# Reading a nanobody interface on a helical repeat protein, one mutation at a time

The surface in question is a patch of helices on a tetratricopeptide repeat protein from Bacteroidota. Repeats of this family are pairs of helices that stack side by side, and they often serve as docking surfaces for other proteins. The patch mixes greasy side chains with polar and acidic ones, so a binder must satisfy both kinds. The binder was a nanobody of 125 residues, numbered here sequentially from its first residue rather than by an antibody scheme. Each ranking reflects how a structure prediction model judged the modelled interface, and no experiment has confirmed any of them.

Target sequence: MKSSIQILALTALQLMFIHSFAQDWQYYDSLSVQNQLNNEWDAAIENAEKALQLVEEKFGVNDTTYANACYVLGLIYRKIGDYKLAKEYYSKTKVIRENLLGKENHSYAEICNGLALLN

Starting nanobody: EVQLVESGGGLVQPGGSLRLSCAASGVTSDIILMGWFRQAPGKGREFVATHPGPSYGGRTNYADSVKGRFTISRDNAGNSVYLQMNSLRAEDTAVYYCLFVLRGSGGQPGYTFYWGQGTQVTVSS

Here is the predicted structure of the unmutated complex.
């Protein structure tokens, strides 16, 4: 009886401890901003990719939050001159914004302009 | 419109202290990050310190050159950011700029940068 209670309590504490150290997508998104400000482009990409992964896990890919996380990566790749990857992320963003927000939405116009500027 | 008001710069001798303040008004979205950058004569703007906004986890970060001497902090509401600068050195002489980074519309990924006008810090005997 006492050992079973102690085992359950320790497991619950271990799970709460693990959760208290878990970082959400906002943390990595903010680190990516800091990296960009310091011209640390490899770290900016790594942190923005982690943010995108966590956004996907939380919201799925058919979601405007996911589309905006893709857009952030597109902007980073454009800034470092990787226009192929910038276009790939912008194209993902465009499809999702069209499907969820429609062609009359200002966010859809934004990504269409971004794609036009890459060509 | 977002307005940033910086204060606390000035002339100080080596080993002295200064406290910089930056107050934001007109903030209508979440603040992701607050920070301080500096620009010495003839050099580019360099990172000094950042602090997460009040609704975000994470930690403060410092440039190696200021670690242990400078402390970034904010008020509870997160509309003001401070830089306590101790043990000042000649190489700390620069214009110091505060930065507020606001979350995109509707809490989405994406952000807008707002910079202060700068406040001069001069460390000289």

On the target, one helix supplies W25, Y27, D29, S30, V33, Q34 and L37, while neighboring helices add N68, V72, R97 and E110. The starting design had no reliably predicted placement on this surface, so the contacts of its residues could not be stated. It was the first baseline.

1. The first design carried two mutations, I32→L in CDR1 and Y111→Q in CDR3. The contacts of both old residues were unknown. The design ranked worse than the baseline, which stayed in place. The new residues had no dependable placement either. One possible reason is that glutamine lacks tyrosine's aromatic ring, but the pair was tested together.

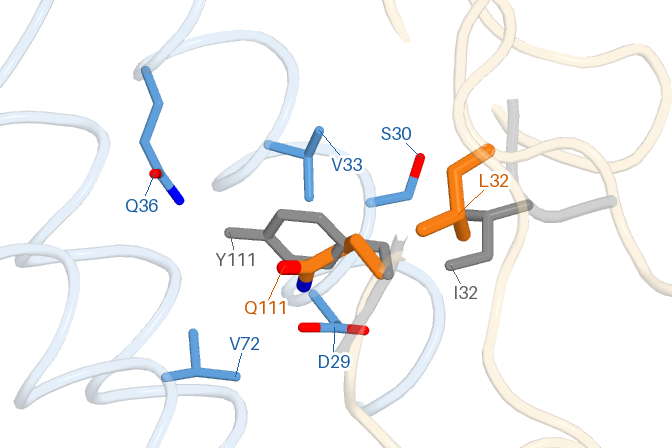
Close-up of Y111→Q and I32→L, with old side chains in gray, new ones in orange, and the target's D29, S30, V33, Q36 and V72 in blue. Each close-up shows one of several predicted models, with close polar atoms joined by dashes; the text goes by what most predictions agree on, which may be fewer bonds.

2. Next came V101→I and Y111→F, both in CDR3 and again starting from residues without a trustworthy position. Predicted affinity decreased, and the baseline was kept. Phenylalanine keeps the ring of tyrosine but drops its hydroxyl, which may have mattered. With no settled pose and a second mutation present, this remains a guess.

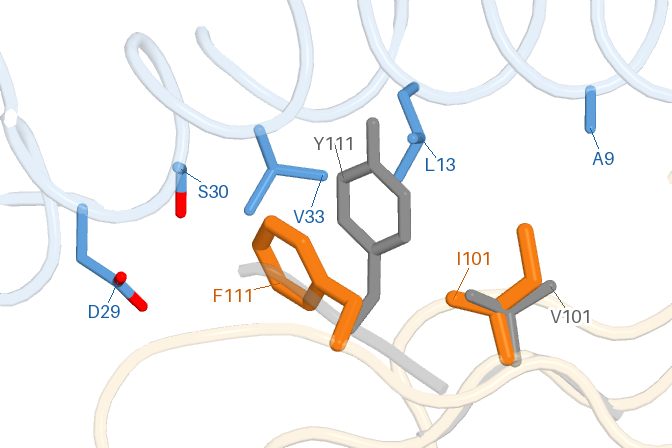
Close-up of Y111→F and V101→I, the old binder laid onto the new pose, with the target's A9, L13, D29, S30 and V33.

3. A single mutation followed near the end of CDR3, F113→N, replacing a large aromatic side chain with a small polar one. What F113 touched was not known. The design ranked about the same as the baseline, which was not replaced. N113 had no clear placement, so the contacts do not explain why so large a chemical change had so little effect.

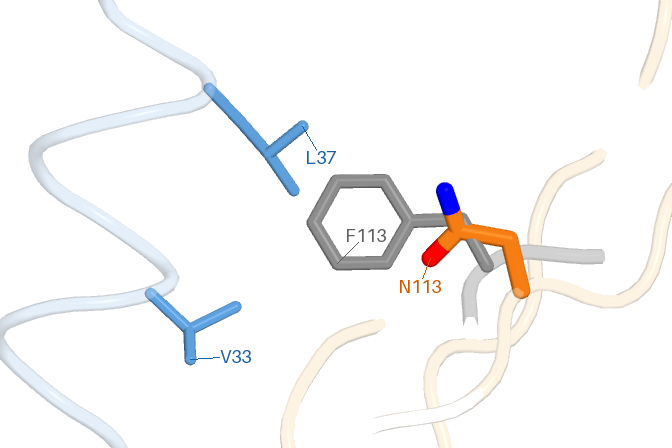
Close-up of F113→N, with the target's V33 and L37.

4. Y111→M was then tried alone, exchanging an aromatic side chain with a hydroxyl for a flexible, greasy one. The partners of Y111 were still unresolved. This design ranked worse, and the baseline stood. Because nothing else had changed, the loss belongs to this position. Methionine's lack of both ring and hydroxyl is a plausible cause, though no contacts were available to support it.

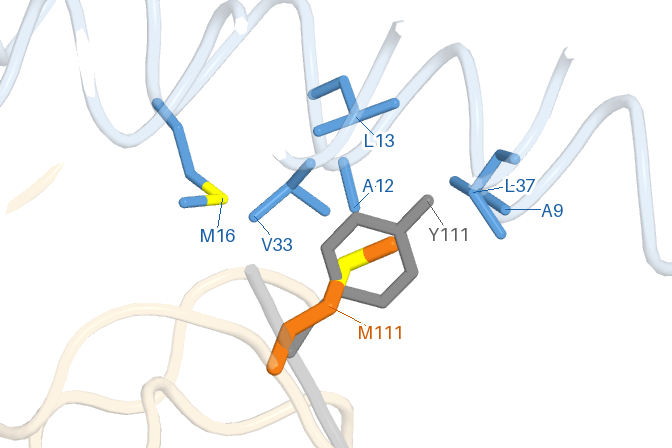
Close-up of Y111→M, the old binder laid onto the new pose, with the target's A9, A12, L13, M16, V33 and L37.

5. Four CDR3 mutations were combined: R103→Y, G107→I, P109→N and Y111→W. None of the old residues had a known partner. Predicted affinity decreased again, leaving the baseline unchanged. No new contacts could be assigned. R103→Y did remove a positive charge, which could matter on a surface with acidic residues, but the four effects cannot be separated.

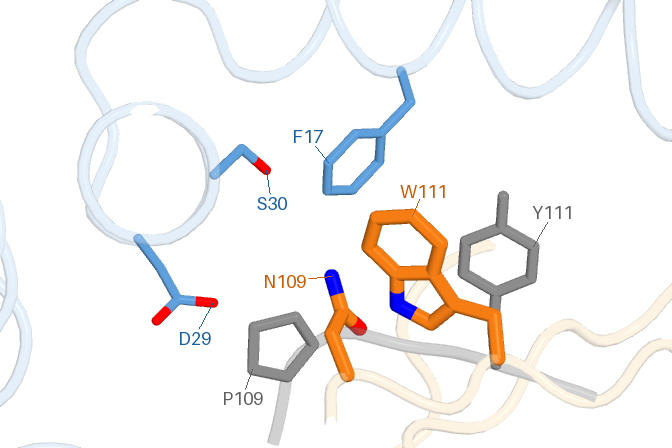
Close-up of P109→N and Y111→W, the old binder laid onto the new pose, with the target's F17, D29 and S30.

6. This design paired Y56→N in CDR2 with P109→I in CDR3, at positions whose contacts were still undefined. It ranked level with the baseline, which was retained. The new residues had no reliable position, so the result could mean two neutral mutations or two that offset each other.

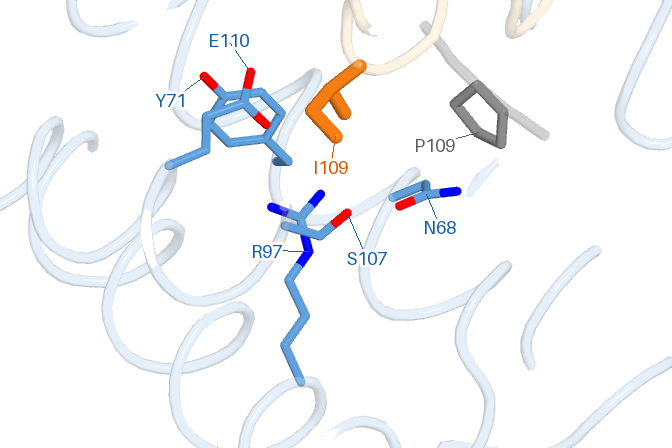
Close-up of P109→I, the old binder laid onto the new pose, with the target's N68, Y71, R97, S107 and E110.

7. G57→R placed a long, positively charged side chain in CDR2 where glycine had none. As before, the old residue's surroundings were unclear. The design ranked better and became the new baseline. R57 now lay against the target's Y27. Arginine's length probably let it reach a surface that glycine could not.

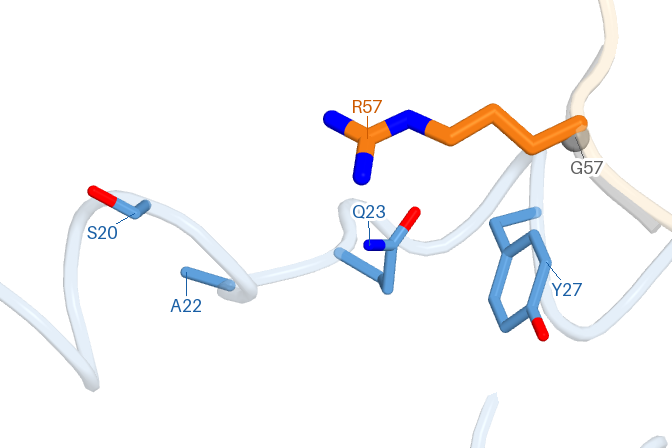
Close-up of G57→R, the old binder laid onto the new pose, with the target's S20, A22, Q23 and Y27.

8. With contacts now visible, four mutations were made together: L33→V in CDR1, T50→A in CDR2, and P109→L and F113→Y in CDR3. In the baseline, L33 packed against V33 and Q34, while T50 made slight contact with Q34 and L37. P109 lay against W25, T65, N68 and A69, and F113 against L37. Predicted affinity increased, and this design became the baseline. V33 of the binder kept its partners and added S30, and A50 packed more fully against Q34. L109 made only light contact with E110, and Y113 only light contact with L37. Elsewhere, the backbone of I32 formed a hydrogen bond to S30, F47 packed against L37, and R59 against L31. The smaller side chains at 33 and 50 may have allowed a closer fit, but no single mutation can be credited.

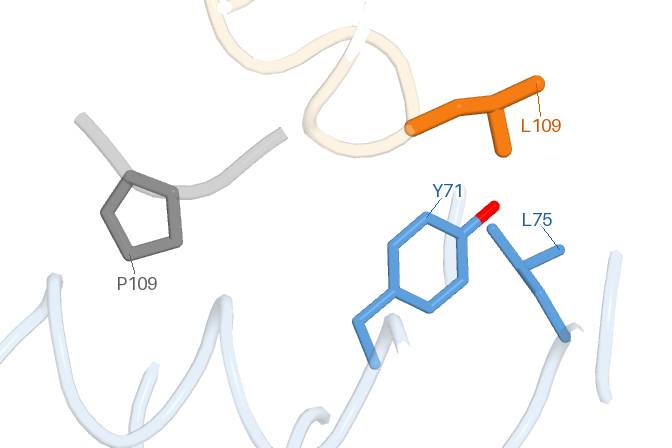
Close-up of P109→L, the old binder laid onto the new pose, with the target's Y71 and L75.

9. Two CDR2 mutations came next, P52→N and Y56→Q. P52 had grazed S30 and Q34, while Y56 had packed against Q26 and S30. The design ranked far worse, and the baseline remained. The new residues no longer had a dependable placement. Losing the broad aromatic surface of Y56 is a likely contributor, though P52 changed too.

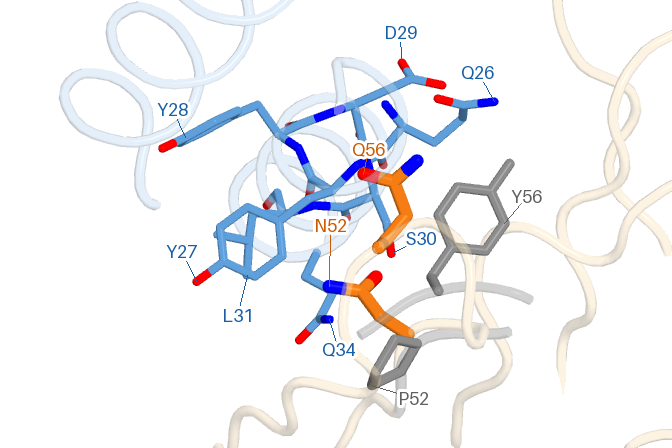
Close-up of Y56→Q and P52→N, the variant laid onto the baseline's pose, with the target's Q26, Y27, Y28, D29, S30, L31 and Q34.

10. I32→V trimmed a greasy CDR1 side chain, and Q108→R added a positive charge in CDR3. I32 had packed against S30 and V33, with a backbone hydrogen bond to S30, while Q108 had no lasting contact. This design ranked better and replaced the baseline. V32 kept all of those contacts, R108 lightly touched E110, and L109 now packed against N68 and R97. The opposite charges of R108 and E110 may have helped, but the two mutations were not separated.

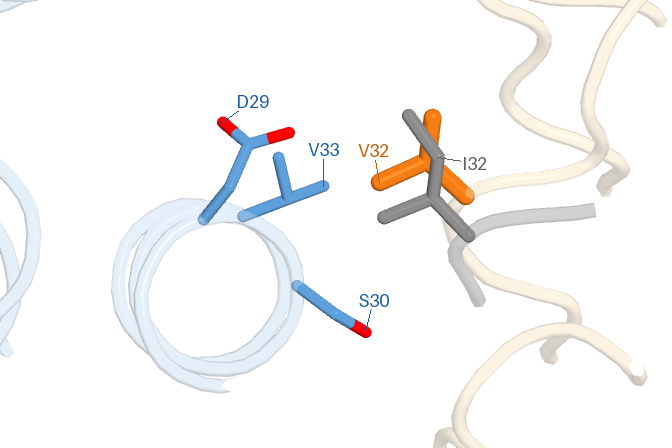
Close-up of I32→V, with the target's D29, S30 and V33.

11. G53→Q in CDR2 was combined with L99→V in CDR3. G53 had sat lightly against S30, and L99 had packed against L37. Predicted affinity decreased sharply, so the baseline was kept. Neither new residue had a reliable position. Glutamine is much bulkier than glycine and may have crowded the interface, but the shortening of L99 could equally have contributed.

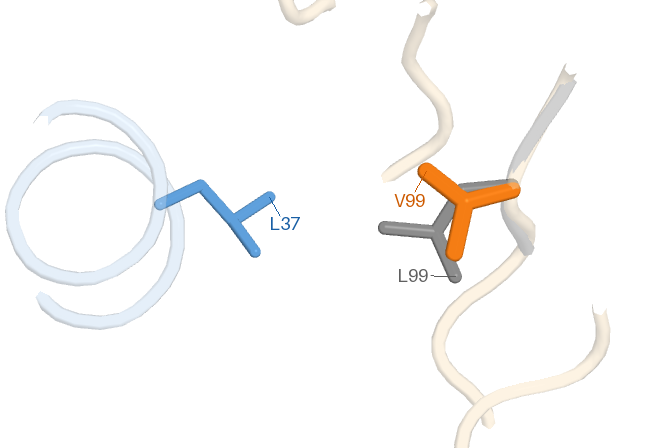
Close-up of L99→V, the variant laid onto the baseline's pose, with the target's L37.

12. Y111→R was tested alone. Y111 had made a hydrogen bond to D29 and packed against V33 and V72. The design ranked worse, and the baseline held. R111 formed a salt bridge with D29 and still packed against V33, but contact with V72 was gone, as was that between L109 and R97. The new charge pair apparently did not make up for the lost packing.

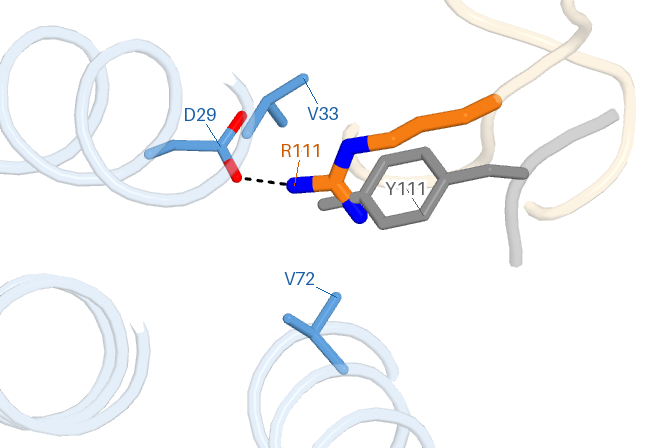
Close-up of Y111→R, with the target's D29, V33 and V72.

13. Four mutations were joined here: S29→F in CDR1, Y56→S in CDR2, and R103→Y and L109→Y in CDR3. S29 had no steady contact, and Y56 packed against Q26 and S30. R103 packed against W25 and formed a salt bridge with D29. L109 packed against N68, R97 and S107, with a backbone hydrogen bond to E110. The design ranked far worse and was not adopted. No trustworthy placement survived. Removing the positive charge opposite D29 is one likely cause among several.

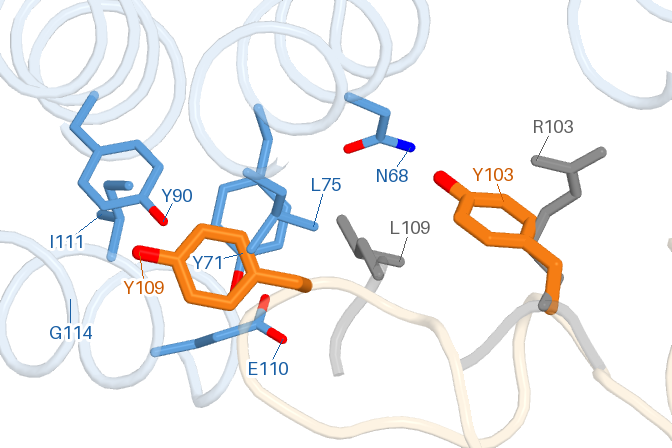
Close-up of L109→Y and R103→Y, the variant laid onto the baseline's pose, with the target's N68, Y71, L75, Y90, E110, I111 and G114.

14. A50→F enlarged a small CDR2 side chain that packed against Q34, and Y111→M replaced the tyrosine that contacted D29, V33 and V72. Predicted affinity fell by a large margin, and the baseline stayed. Neither new residue could be placed with confidence. Phenylalanine may have been too large for the space alanine occupied, while methionine had already ranked worse at 111 when tested alone.

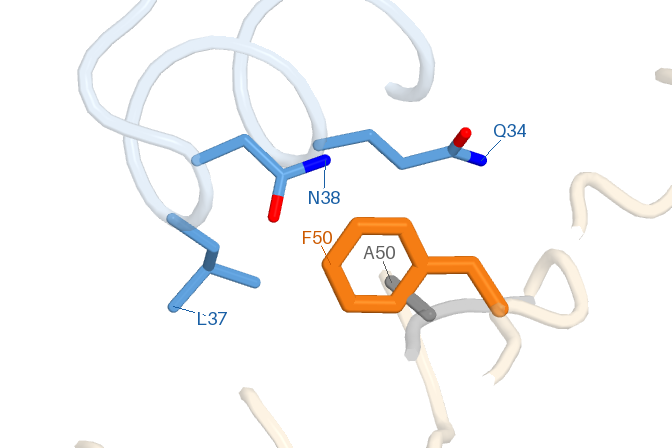
Close-up of A50→F, with the target's Q34, L37 and N38.

15. A50→T was paired with R103→Y. A50 packed against Q34, and R103 held its packing on W25 and its salt bridge with D29. This design also ranked far worse, leaving the baseline in place. T50 gained a hydrogen bond to Q34 and packed against Q34 and L37, and Y103 made a hydrogen bond to N68. However, N61 lost its contacts with Q34 and N38. The new hydrogen bonds seemingly did not compensate for the missing salt bridge and N61 contacts.

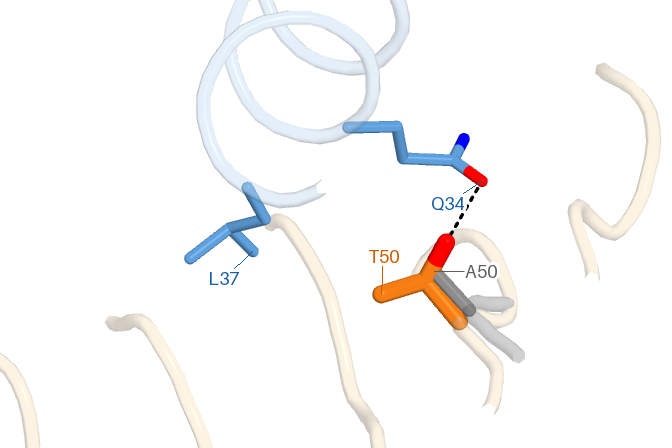
Close-up of A50→T, with the target's Q34 and L37.

16. R103→L tested this position by itself, replacing the charged partner of D29 and W25 with a greasy side chain. The design ranked far worse, and the baseline was retained. L103 made no steady contact. G107 lost a backbone hydrogen bond to S107, and L109 lost its packing on N68 and R97. R57 gained a salt bridge with D24, which did not rescue the design. Leucine cannot pair with an acidic residue, the simplest explanation for the loss.

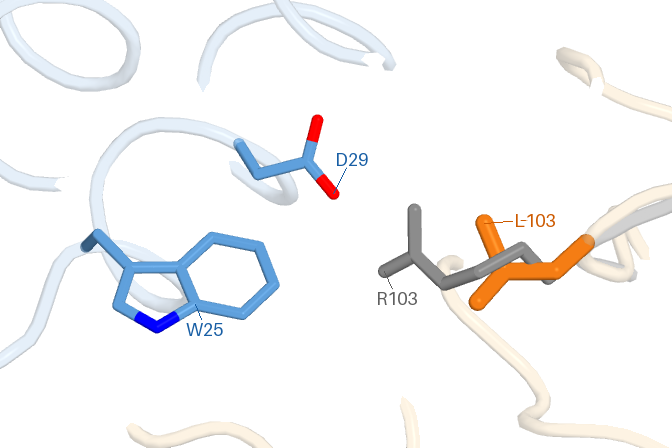
Close-up of R103→L, with the target's W25 and D29.

17. S29→G in CDR1 and T112→D in CDR3 changed two residues that had no steady contact with the target. The design ranked better and became the baseline. G29 and D112 had no steady contact either, so the interface does not explain the gain, and the two mutations cannot be told apart.

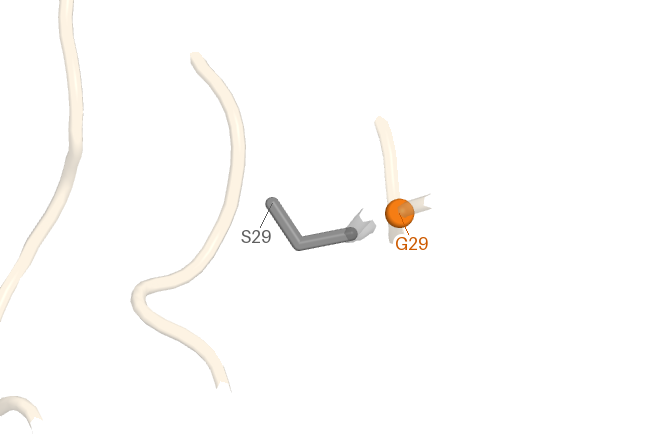
Close-up of S29→G, where no target residue is close enough to be drawn.

This last design was the best overall and ranked far better than the start. It carried S29→G, I32→V, L33→V, T50→A, G57→R, Q108→R, P109→L, T112→D and F113→Y, and its modelled interface was well defined.

Final nanobody: EVQLVESGGGLVQPGGSLRLSCAASGVTGDIVVMGWFRQAPGKGREFVAAHPGPSYRGRTNYADSVKGRFTISRDNAGNSVYLQMNSLRAEDTAVYYCLFVLRGSGGRLGYDYYWGQGTQVTVSS

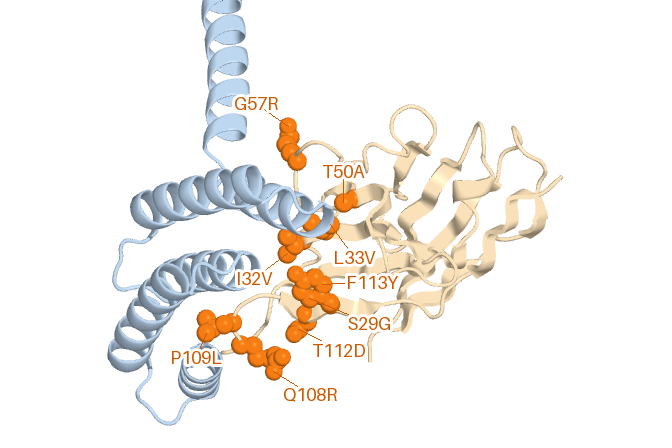
The whole final complex, with the target in pale blue, the binder in pale orange, and side chains that differ from the start as orange spheres.

What the predictions favor on this target is a firm hold on the helix running from W25 to N38, extended by CDR3 to the neighboring helices. The clearest requirement is a positive charge at binder position 103. R103 pairs with D29 and packs against W25, and its replacement by leucine alone was heavily penalized. Position 111 favors tyrosine, which combines a hydrogen bond to D29 with packing against V33 and V72. Methionine and arginine each ranked worse there alone, and designs with glutamine, phenylalanine or tryptophan also ranked worse, though alongside other mutations.

Around V33, Q34 and L37, the final design uses small or greasy side chains: V33, A50 and L99, with F37 and F47 from the framework. Larger residues at 50 are best avoided, although both were tested with a second mutation. N61 adds hydrogen bonds to Q34, N38 and E40. In CDR2, an arginine at 57 is favored by a test of that mutation alone, and in the final design it packs against F21. An aromatic Y56 seems worth keeping now that the pose is defined, but its losses always came with other changes. At 109, leucine reaches N68, Y71, T93, R97 and S107, a role supported by the contacts more than by any isolated test. The benefit of mutations at 29 and 112 remains unexplained, a reminder that a contact map does not account for every predicted gain.